# Side-chain changes at the modelled interface between an antibody Fv and a HigA antidote protein

## Sequences and site

Target, a HigA family addiction module antidote protein from Alphaproteobacteria: MPRTRTHPGEVLREEFMKPLNLSANALALALRVPATRIGDIIRTEKPRAVTADTAIRLARYFGTSPEFWLNLQSAYDLSCTLADRGAAIERDVRPRKEVAA

Starting antibody Fv: VH: EVQLVESGGGLVQPGGSLRLSCAASGFTVSSYAMHWVRQAPGKGLEWVASISASLGWTYYADSVKGRFTISADTSKNTAYLQMNSLRAEDTAVYYCARDGPLGAIGYWGQGTLVTVSS VL: DIQMTQSPSSLSASVGDRVTITCRASQSIIGQLAWYQQKPGKAPKLLIYSASSLQSGVPSRFSGSRSGTDFTLTISSLQPEDFATYYCQQHLLTRRTFGQGTKVEIK

Structure prediction before any mutation:
């Protein structure tokens, strides 16, 4: 079973917000987004995806690249999809080299 | 293959100006963050400036902010560092660099020497 | 800015030795740490990125590890071409910061 990767919301909560004593409401105000967006991103159950818009805002505010956040999201999504659907995909979709034979 | 070639270094008096160029090949300068990193003789590496042309964002070390300007010209596939009000402590080899895997600096030019001296 | 503190500033070692260099970040950098090798008169060369990922073409005797904000570069069996200066650098923030460097010299 492939391991699921860490959601960018956990990284945001644990590595940025906690050490800076930064609340979800304070961060949402700084990013000019609704407080529910931040809350939904950092929650442990069914976290909301970090979109390009949010990644750019986080990058601007924290001084990272937007790609830092988007790469975390992409790795999370890939790991989850492989865990949920990986075996089915391998069964249903053959490599072009094998089909062409 | 990725190549970065710096030019424009030389001897300049304090208070003077120089423009460094970084000609890129094997990639488009607008697609990656570009950096200038300098190294004073016998000293360590010091980040100077970065540009993300796609975002239009520039970043500067405090030691050069207000005196240096990083830019990129996509039509010439070249990054620049305009250095004004030069000081003796700006004497260094200046490297042009590009981001590599996961944002680590992955590609470096050969460097160009800037000497600021009376 | 995030300060990167390397130790030691220099070390002497023999071919075949196991060499360990450490780097400490002044705050969390989430494993976004690179190691570079630089030989006199040459540009730095990327060895390790994201704390432990080996750059393409770098010998497997180089490895990196992380414990919190403490990072380690290890050369498992030092070779003649490994005598150089090594720098750590955080790549979490666009305002990059480098460690002071560690010179590895022949004993």

Residues are numbered sequentially along each chain, not by an antibody convention. Every effect reported here rests on a computed assessment of a predicted interface, so neither structures nor outcomes were measured.

The site comprised a target loop, Gly63 to Ser65, and the surrounding helical surfaces. In the starting design, heavy-chain Leu55 lay against target Pro66, and heavy-chain Trp57 covered target Ile56, Ala59 and Arg60. Light-chain Ser28 hydrogen-bonded to target Glu15, light-chain Ile30 rested on target Glu15 and Phe16, and light-chain Gln32 met target Phe68. Light-chain Leu92 sat against target Phe16, Thr64 and Phe68, while light-chain Thr94 shared a backbone-to-backbone hydrogen bond with target Gly63. Each mutant was made from, and compared with, the best design up to that point, called the parent.

## The heavy-chain loops at target Pro66 and Glu67

Heavy-chain L55R was predicted to bind much worse than the starting design, which remained the parent. The CDR-H2 leucine had lain against target Pro66, but the mutant could not be placed reliably on the target. The nonpolar proline ring probably suited a leucine better than a long, charged arginine.

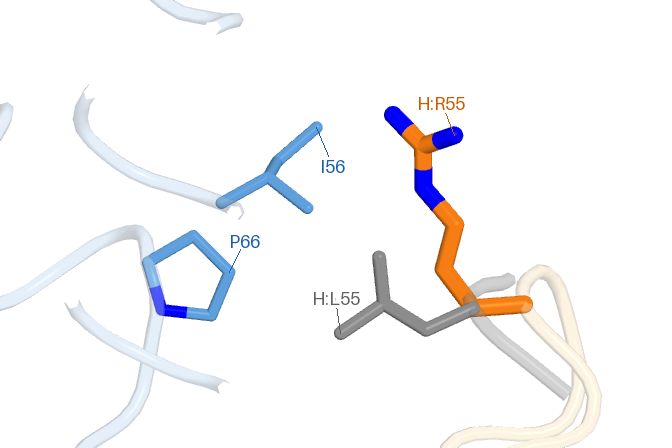
Heavy-chain L55R laid onto the parent's pose near target Ile56 and Pro66, with the old side chain in gray, the new one in orange and target residues in blue. These views use one predicted model apiece and draw its polar contacts as dashes; the text follows the consensus of the predictions, so the two can differ.

Heavy-chain S52R + light-chain T94V was a better predicted binder and became the parent. Heavy-chain Ser52 had made no consistent contact, whereas arginine reached target Glu67 and formed a salt bridge. Light-chain Val94 kept the bond to target Gly63, which involved only backbone atoms. Heavy-chain Trp57 and Leu102 also gained contact with target Pro66 and Asn71, respectively. The new charge pair was a plausible source of the gain, although neither change was made alone.

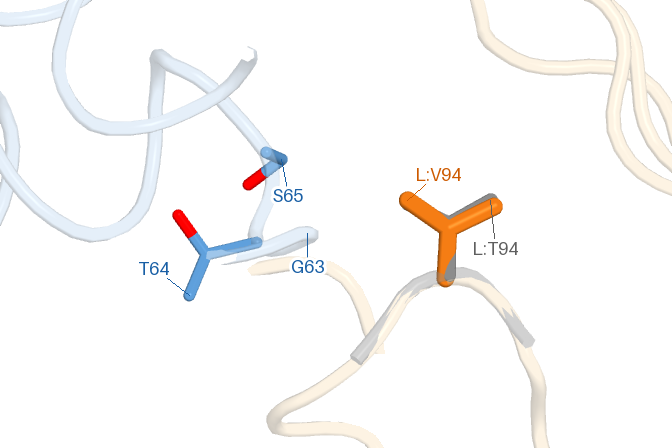
Light-chain T94V beside target Gly63, Thr64 and Ser65.

With heavy-chain G103Q, predicted affinity rose, and the change was carried forward. Glycine at this CDR-H3 position had made no lasting contact, while glutamine lay against target Glu67. A neutral, polar side chain probably added contact surface that was compatible with the neighboring salt bridge.

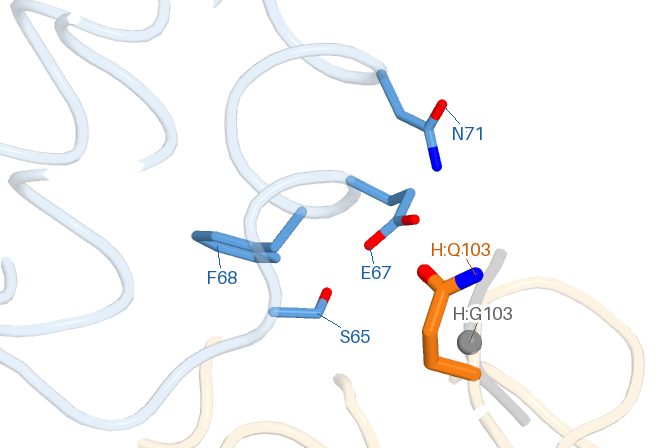
Heavy-chain G103Q with target Ser65, Glu67, Phe68 and Asn71.

## The light-chain loops around target Glu15, Phe16 and Phe68

Heavy-chain R52Y + Q103P with light-chain I30F + L92F was strongly disfavored by the calculation. Heavy-chain Tyr52 and Pro103 only grazed the target, so the salt bridge and the glutamine's packing at target Glu67 were gone. The light-chain phenylalanines met the same residues as their predecessors, but light-chain Ser28 lost its hydrogen bond to target Glu15. New packing by heavy-chain Leu55 and Leu102 and light-chain Leu93 did not compensate, suggesting that nonpolar bulk was a poor substitute for the lost polar interactions.

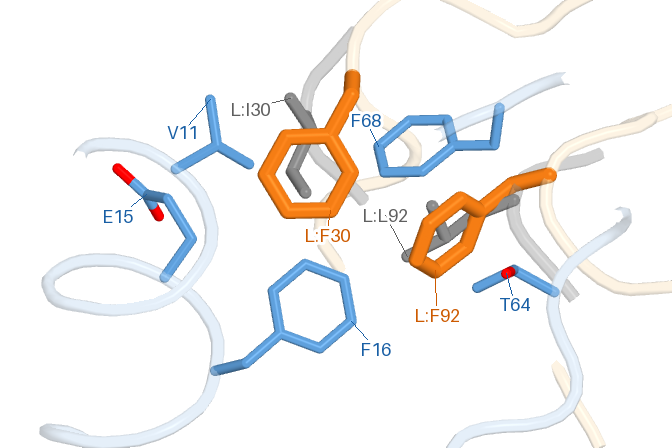
Light-chain L92F and I30F against target Val11, Glu15, Phe16, Thr64 and Phe68.

Light-chain I30H left predicted affinity about the same, and the parent was retained. In the parent, this CDR-L1 isoleucine contacted target Glu15, Phe16 and Phe68. Histidine exchanged target Phe16 for Val11 and added a hydrogen bond to Glu15. The polar gain may have roughly balanced the loss of hydrophobic packing.

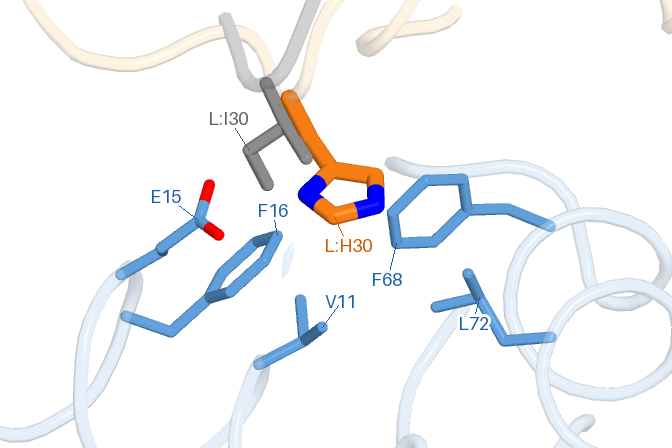
Light-chain I30H among target Val11, Glu15, Phe16, Phe68 and Leu72.

Light-chain L93P gave a much poorer predicted binder. The CDR-L3 leucine had only brushed target Phe62, Gly63 and Thr64, yet the mutant had no dependable binding geometry. Such faint contacts did not explain the loss. Proline restricts the backbone and may have distorted the loop that positioned light-chain Leu92 and Val94 on either side.

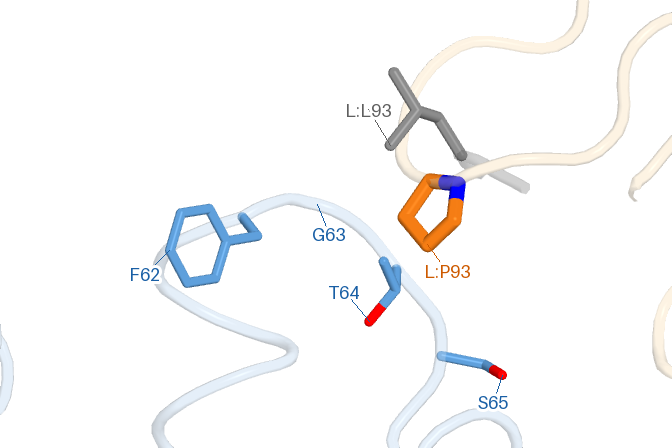
Light-chain L93P laid onto the parent's pose beside target Phe62, Gly63, Thr64 and Ser65.

Light-chain S28G + I30H was predicted to bind about as well as the parent and was not adopted. Glycine gave up the serine's hydrogen bond to target Glu15, while histidine again bonded to that glutamate and lay against target Val11 and Phe68. Since light-chain I30H alone had also been neutral, the serine's bond appeared dispensable, at least with histidine present.

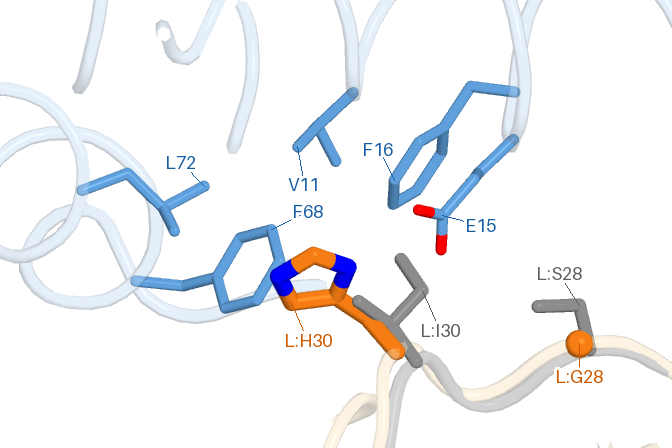
Light-chain I30H and S28G near target Val11, Glu15, Phe16 and Phe68.

For heavy-chain R52Y + L55E + Q103L with light-chain Q32R, predicted affinity fell sharply. The original residues had supplied the salt bridge to target Glu67 and packing against Pro66, Glu67 and Phe68, and no credible complex was obtained after their replacement. Removing a positive charge and adding a negative one near target Glu67 was probably unfavorable, though the effects of the individual changes could not be separated.

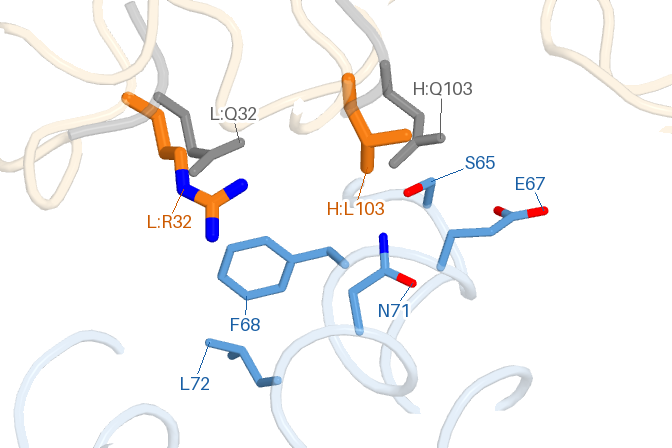
Heavy-chain Q103L and light-chain Q32R with target Ser65, Glu67, Phe68, Asn71 and Leu72.

Light-chain S28D + I30E + L92F + L93D was predicted to bind far worse. In the parent, these positions had bonded to target Glu15 and covered Phe16, Thr64 and Phe68, but the mutant's placement was too uncertain to assign contacts. The added carboxylates may have been repelled by target Glu15 and would have been costly to bury beside the aromatic rings.

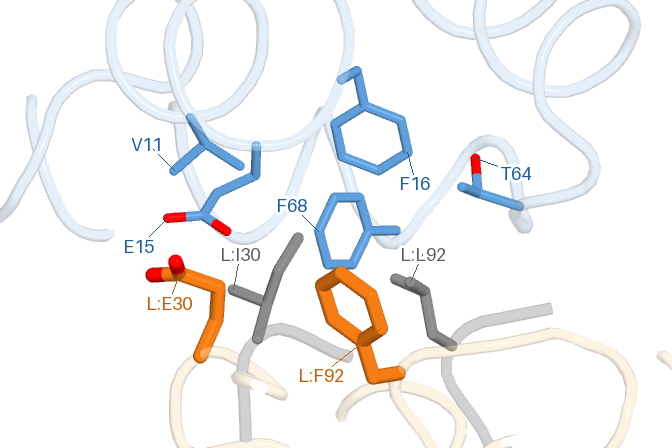
Light-chain L92F and I30E with target Val11, Glu15, Phe16, Thr64 and Phe68.

Light-chain L93M was neither favored nor disfavored by the calculation, so leucine stayed. Methionine settled against target Gly63, which leucine had only skimmed. The position thus tolerated another flexible, nonpolar side chain, but the closer contact brought no evident benefit.

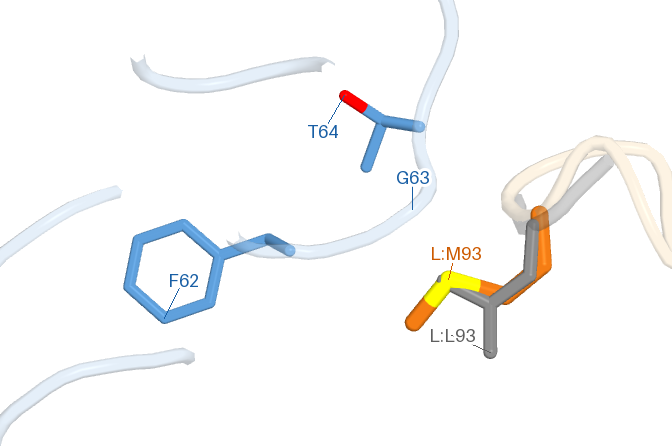
Light-chain L93M next to target Phe62, Gly63 and Thr64.

## The target helices bearing Ile56 and Glu67

Heavy-chain W57Y was a poorer predicted binder. The CDR-H2 tryptophan had spanned target Ile56, Ala59 and Arg60, whereas tyrosine made only glancing contact with Ile56 and Arg60. A new contact between light-chain Ile30 and target Val11 did not make up the difference. Aromatic character alone seemed insufficient, probably because the larger indole ring was needed to reach across this helical surface.

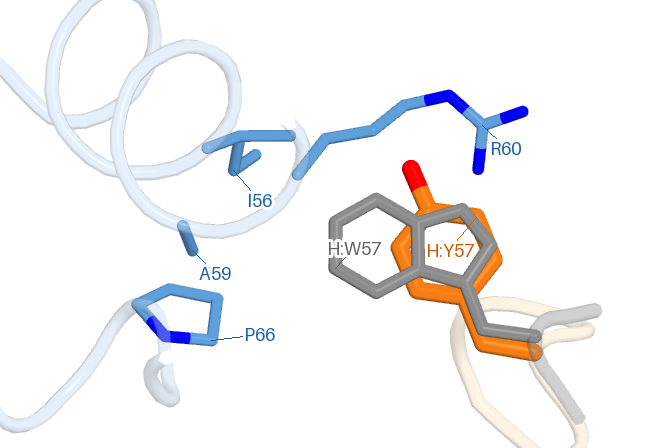
Heavy-chain W57Y with target Ile56, Ala59, Arg60 and Pro66.

The calculation strongly disfavored heavy-chain L102S + Q103R with light-chain S28D + L92H. In the parent, heavy-chain Leu102 was only marginally in contact with target Asn71, but the other positions engaged target Glu67, Glu15 and the patch around Phe16 and Phe68. The mutant adopted no well-defined position. A polar histidine on that patch, or an aspartate near target Glu15, may have outweighed any attraction between the new arginine and target Glu67.

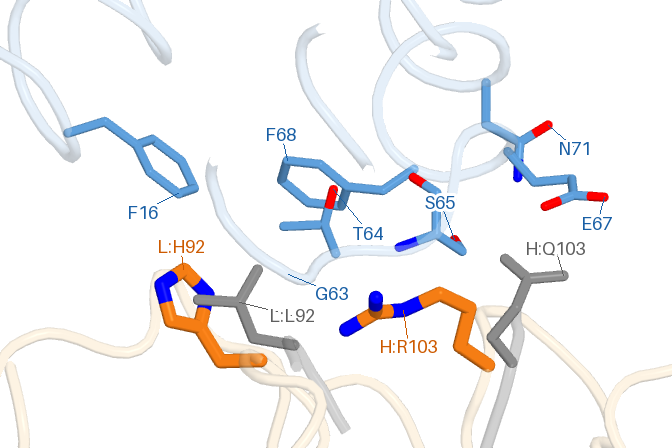
Heavy-chain Q103R and light-chain L92H laid onto the parent's pose near target Phe16, Thr64, Glu67, Phe68 and Asn71.

Predicted affinity fell with heavy-chain R52S + L55R. The return to serine removed the salt bridge to target Glu67, and heavy-chain Arg55 found no stable partner in place of the leucine's contact with target Pro66. Heavy-chain Trp57 also lost target Ala59, while light-chain Ile30 gained target Val11. Because the net charge of CDR-H2 was unchanged, the placement of the arginine appeared to matter more than positive charge as such.

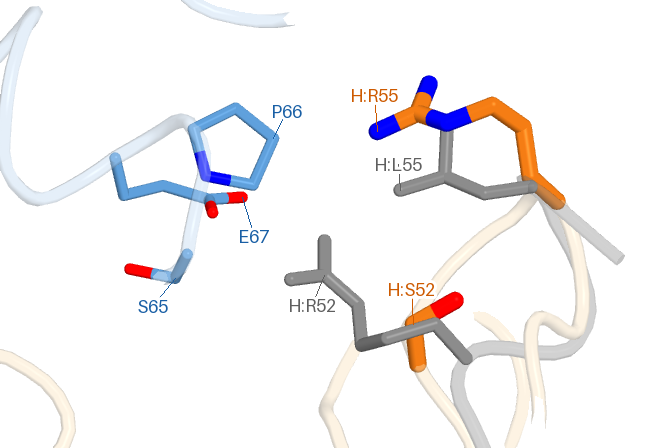
Heavy-chain R52S and L55R beside target Ser65, Pro66 and Glu67.

Heavy-chain A33E + Q103T with light-chain I30F + Q32E was a far poorer predicted binder. Heavy-chain position 33, in CDR-H1, had no regular contact before or after. Heavy-chain Thr103 and light-chain Glu32 still met target Glu67 and Phe68, respectively, and light-chain Phe30 added target Val11. However, light-chain Ser28 lost its bond to target Glu15, and light-chain Leu92 lost target Thr64. These modest shifts did not fully explain the decline, and the added glutamates may have been ill-suited to a site bearing acidic residues.

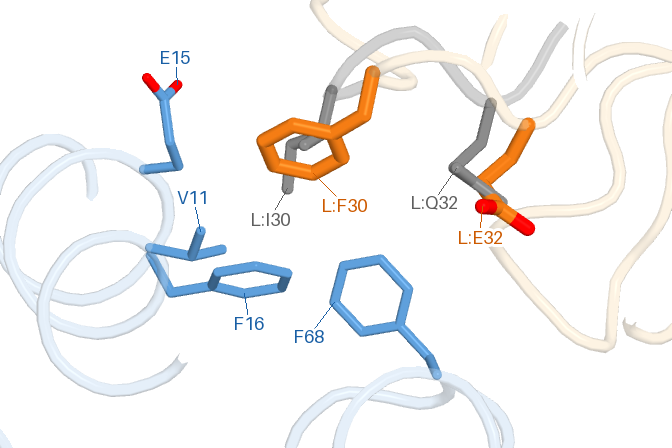
Light-chain I30F and Q32E with target Val11, Glu15, Phe16 and Phe68.

## CDR-L3 along the target loop at Gly63

Light-chain I30H + Q55E + L93Y + V94Y was predicted to bind better and became the parent. Light-chain Tyr93 lay against target Phe16, Phe62 and Thr64, where leucine had made only faint contact with the site. Light-chain Tyr94 kept the backbone bond to target Gly63 and added packing against Thr64 and Ser65. Light-chain His30 again bonded to target Glu15, and light-chain position 55, in CDR-L2, remained without a consistent contact. As the histidine had been neutral alone, broader coverage by the tyrosine rings was a reasonable explanation, but no mutant isolated it.

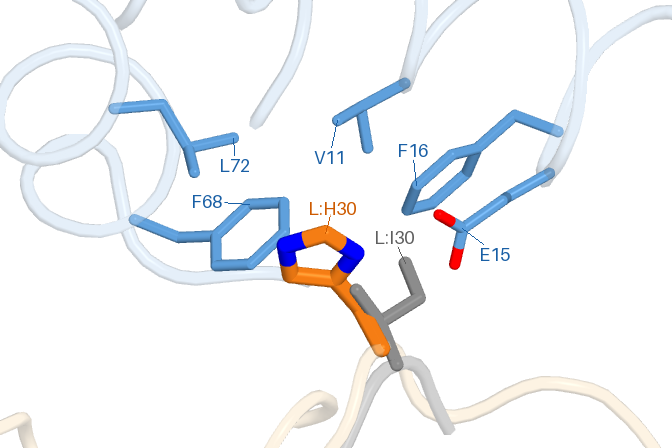
Light-chain I30H with target Val11, Glu15, Phe16, Phe68 and Leu72.

With light-chain L92N + Y94H, predicted affinity fell steeply. The leucine had contacted target Phe16, Thr64 and Phe68, and the tyrosine had run along target Gly63 to Ser65, but the mutant could not be positioned with any certainty. Histidine could in principle preserve a backbone bond, so a polar asparagine facing the target phenylalanines was the likelier cause, although either change may have contributed.

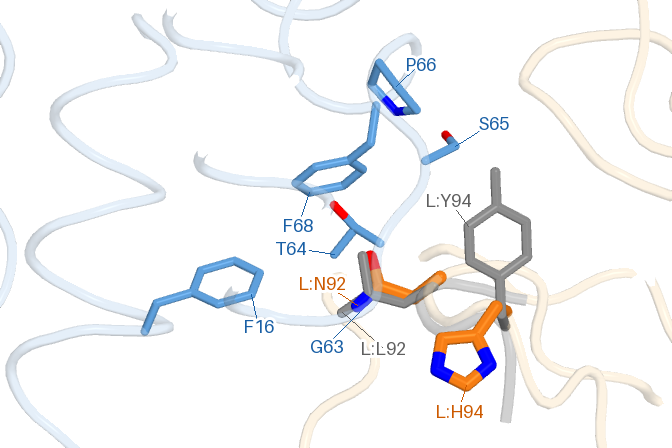
Light-chain L92N and Y94H near target Phe16, Gly63, Thr64, Ser65 and Phe68.

Heavy-chain L102P with light-chain H30W + Y93E + Y94G was heavily disfavored by the calculation. No reliable complex emerged. The heavy-chain leucine had only grazed target Asn71, but the light-chain changes removed the histidine that bonded to target Glu15 and both rings that covered the target loop. Lost packing was a likely factor, and proline and glycine may also have altered the shapes of CDR-H3 and CDR-L3.

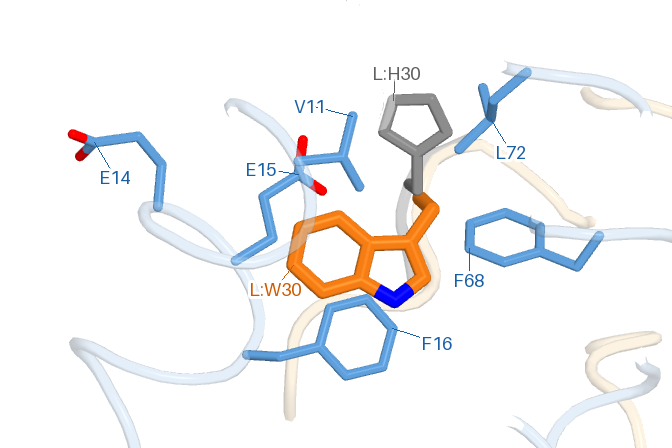
Light-chain H30W laid onto the parent's pose among target Val11, Glu14, Glu15, Phe16 and Phe68.

## The whole interface

The best design overall differed from the start by heavy-chain S52R + G103Q and light-chain I30H + Q55E + L93Y + T94Y. It was a far better predicted binder than the starting Fv, and its interface was modelled with confidence.

Final sequence: VH: EVQLVESGGGLVQPGGSLRLSCAASGFTVSSYAMHWVRQAPGKGLEWVASIRASLGWTYYADSVKGRFTISADTSKNTAYLQMNSLRAEDTAVYYCARDGPLQAIGYWGQGTLVTVSS VL: DIQMTQSPSSLSASVGDRVTITCRASQSIHGQLAWYQQKPGKAPKLLIYSASSLESGVPSRFSGSRSGTDFTLTISSLQPEDFATYYCQQHLYYRRTFGQGTKVEIK

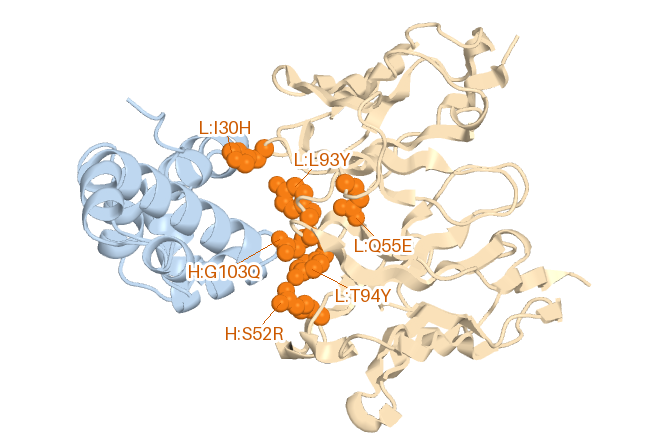
The whole final complex, with the target in pale blue, the binder in pale orange and the side chains that differ from the start as orange spheres.

On the heavy chain, the predictions favored an arginine at position 52 to pair with target Glu67, and a neutral glutamine at 103 against the same residue. They also favored a nonpolar leucine at 55 over target Pro66 and a broad tryptophan at 57 across target Ile56, Ala59 and Arg60.

On the light chain, they favored an aliphatic leucine at 92 against target Phe16 and Phe68, although it was replaced only alongside other changes. Tyrosines at 93 and 94 were favored as part of a combination that preserved the backbone bond to target Gly63. Position 30 accepted isoleucine or histidine, and the favored designs all kept a neutral glutamine at 32 against target Phe68.

The clearest things to avoid were arginine at heavy-chain 55, the smaller tyrosine ring at heavy-chain 57 and proline at light-chain 93. Less directly, the combined mutants argued against acidic residues near target Glu15 or Glu67, and against polar or bulkier replacements for light-chain Leu92.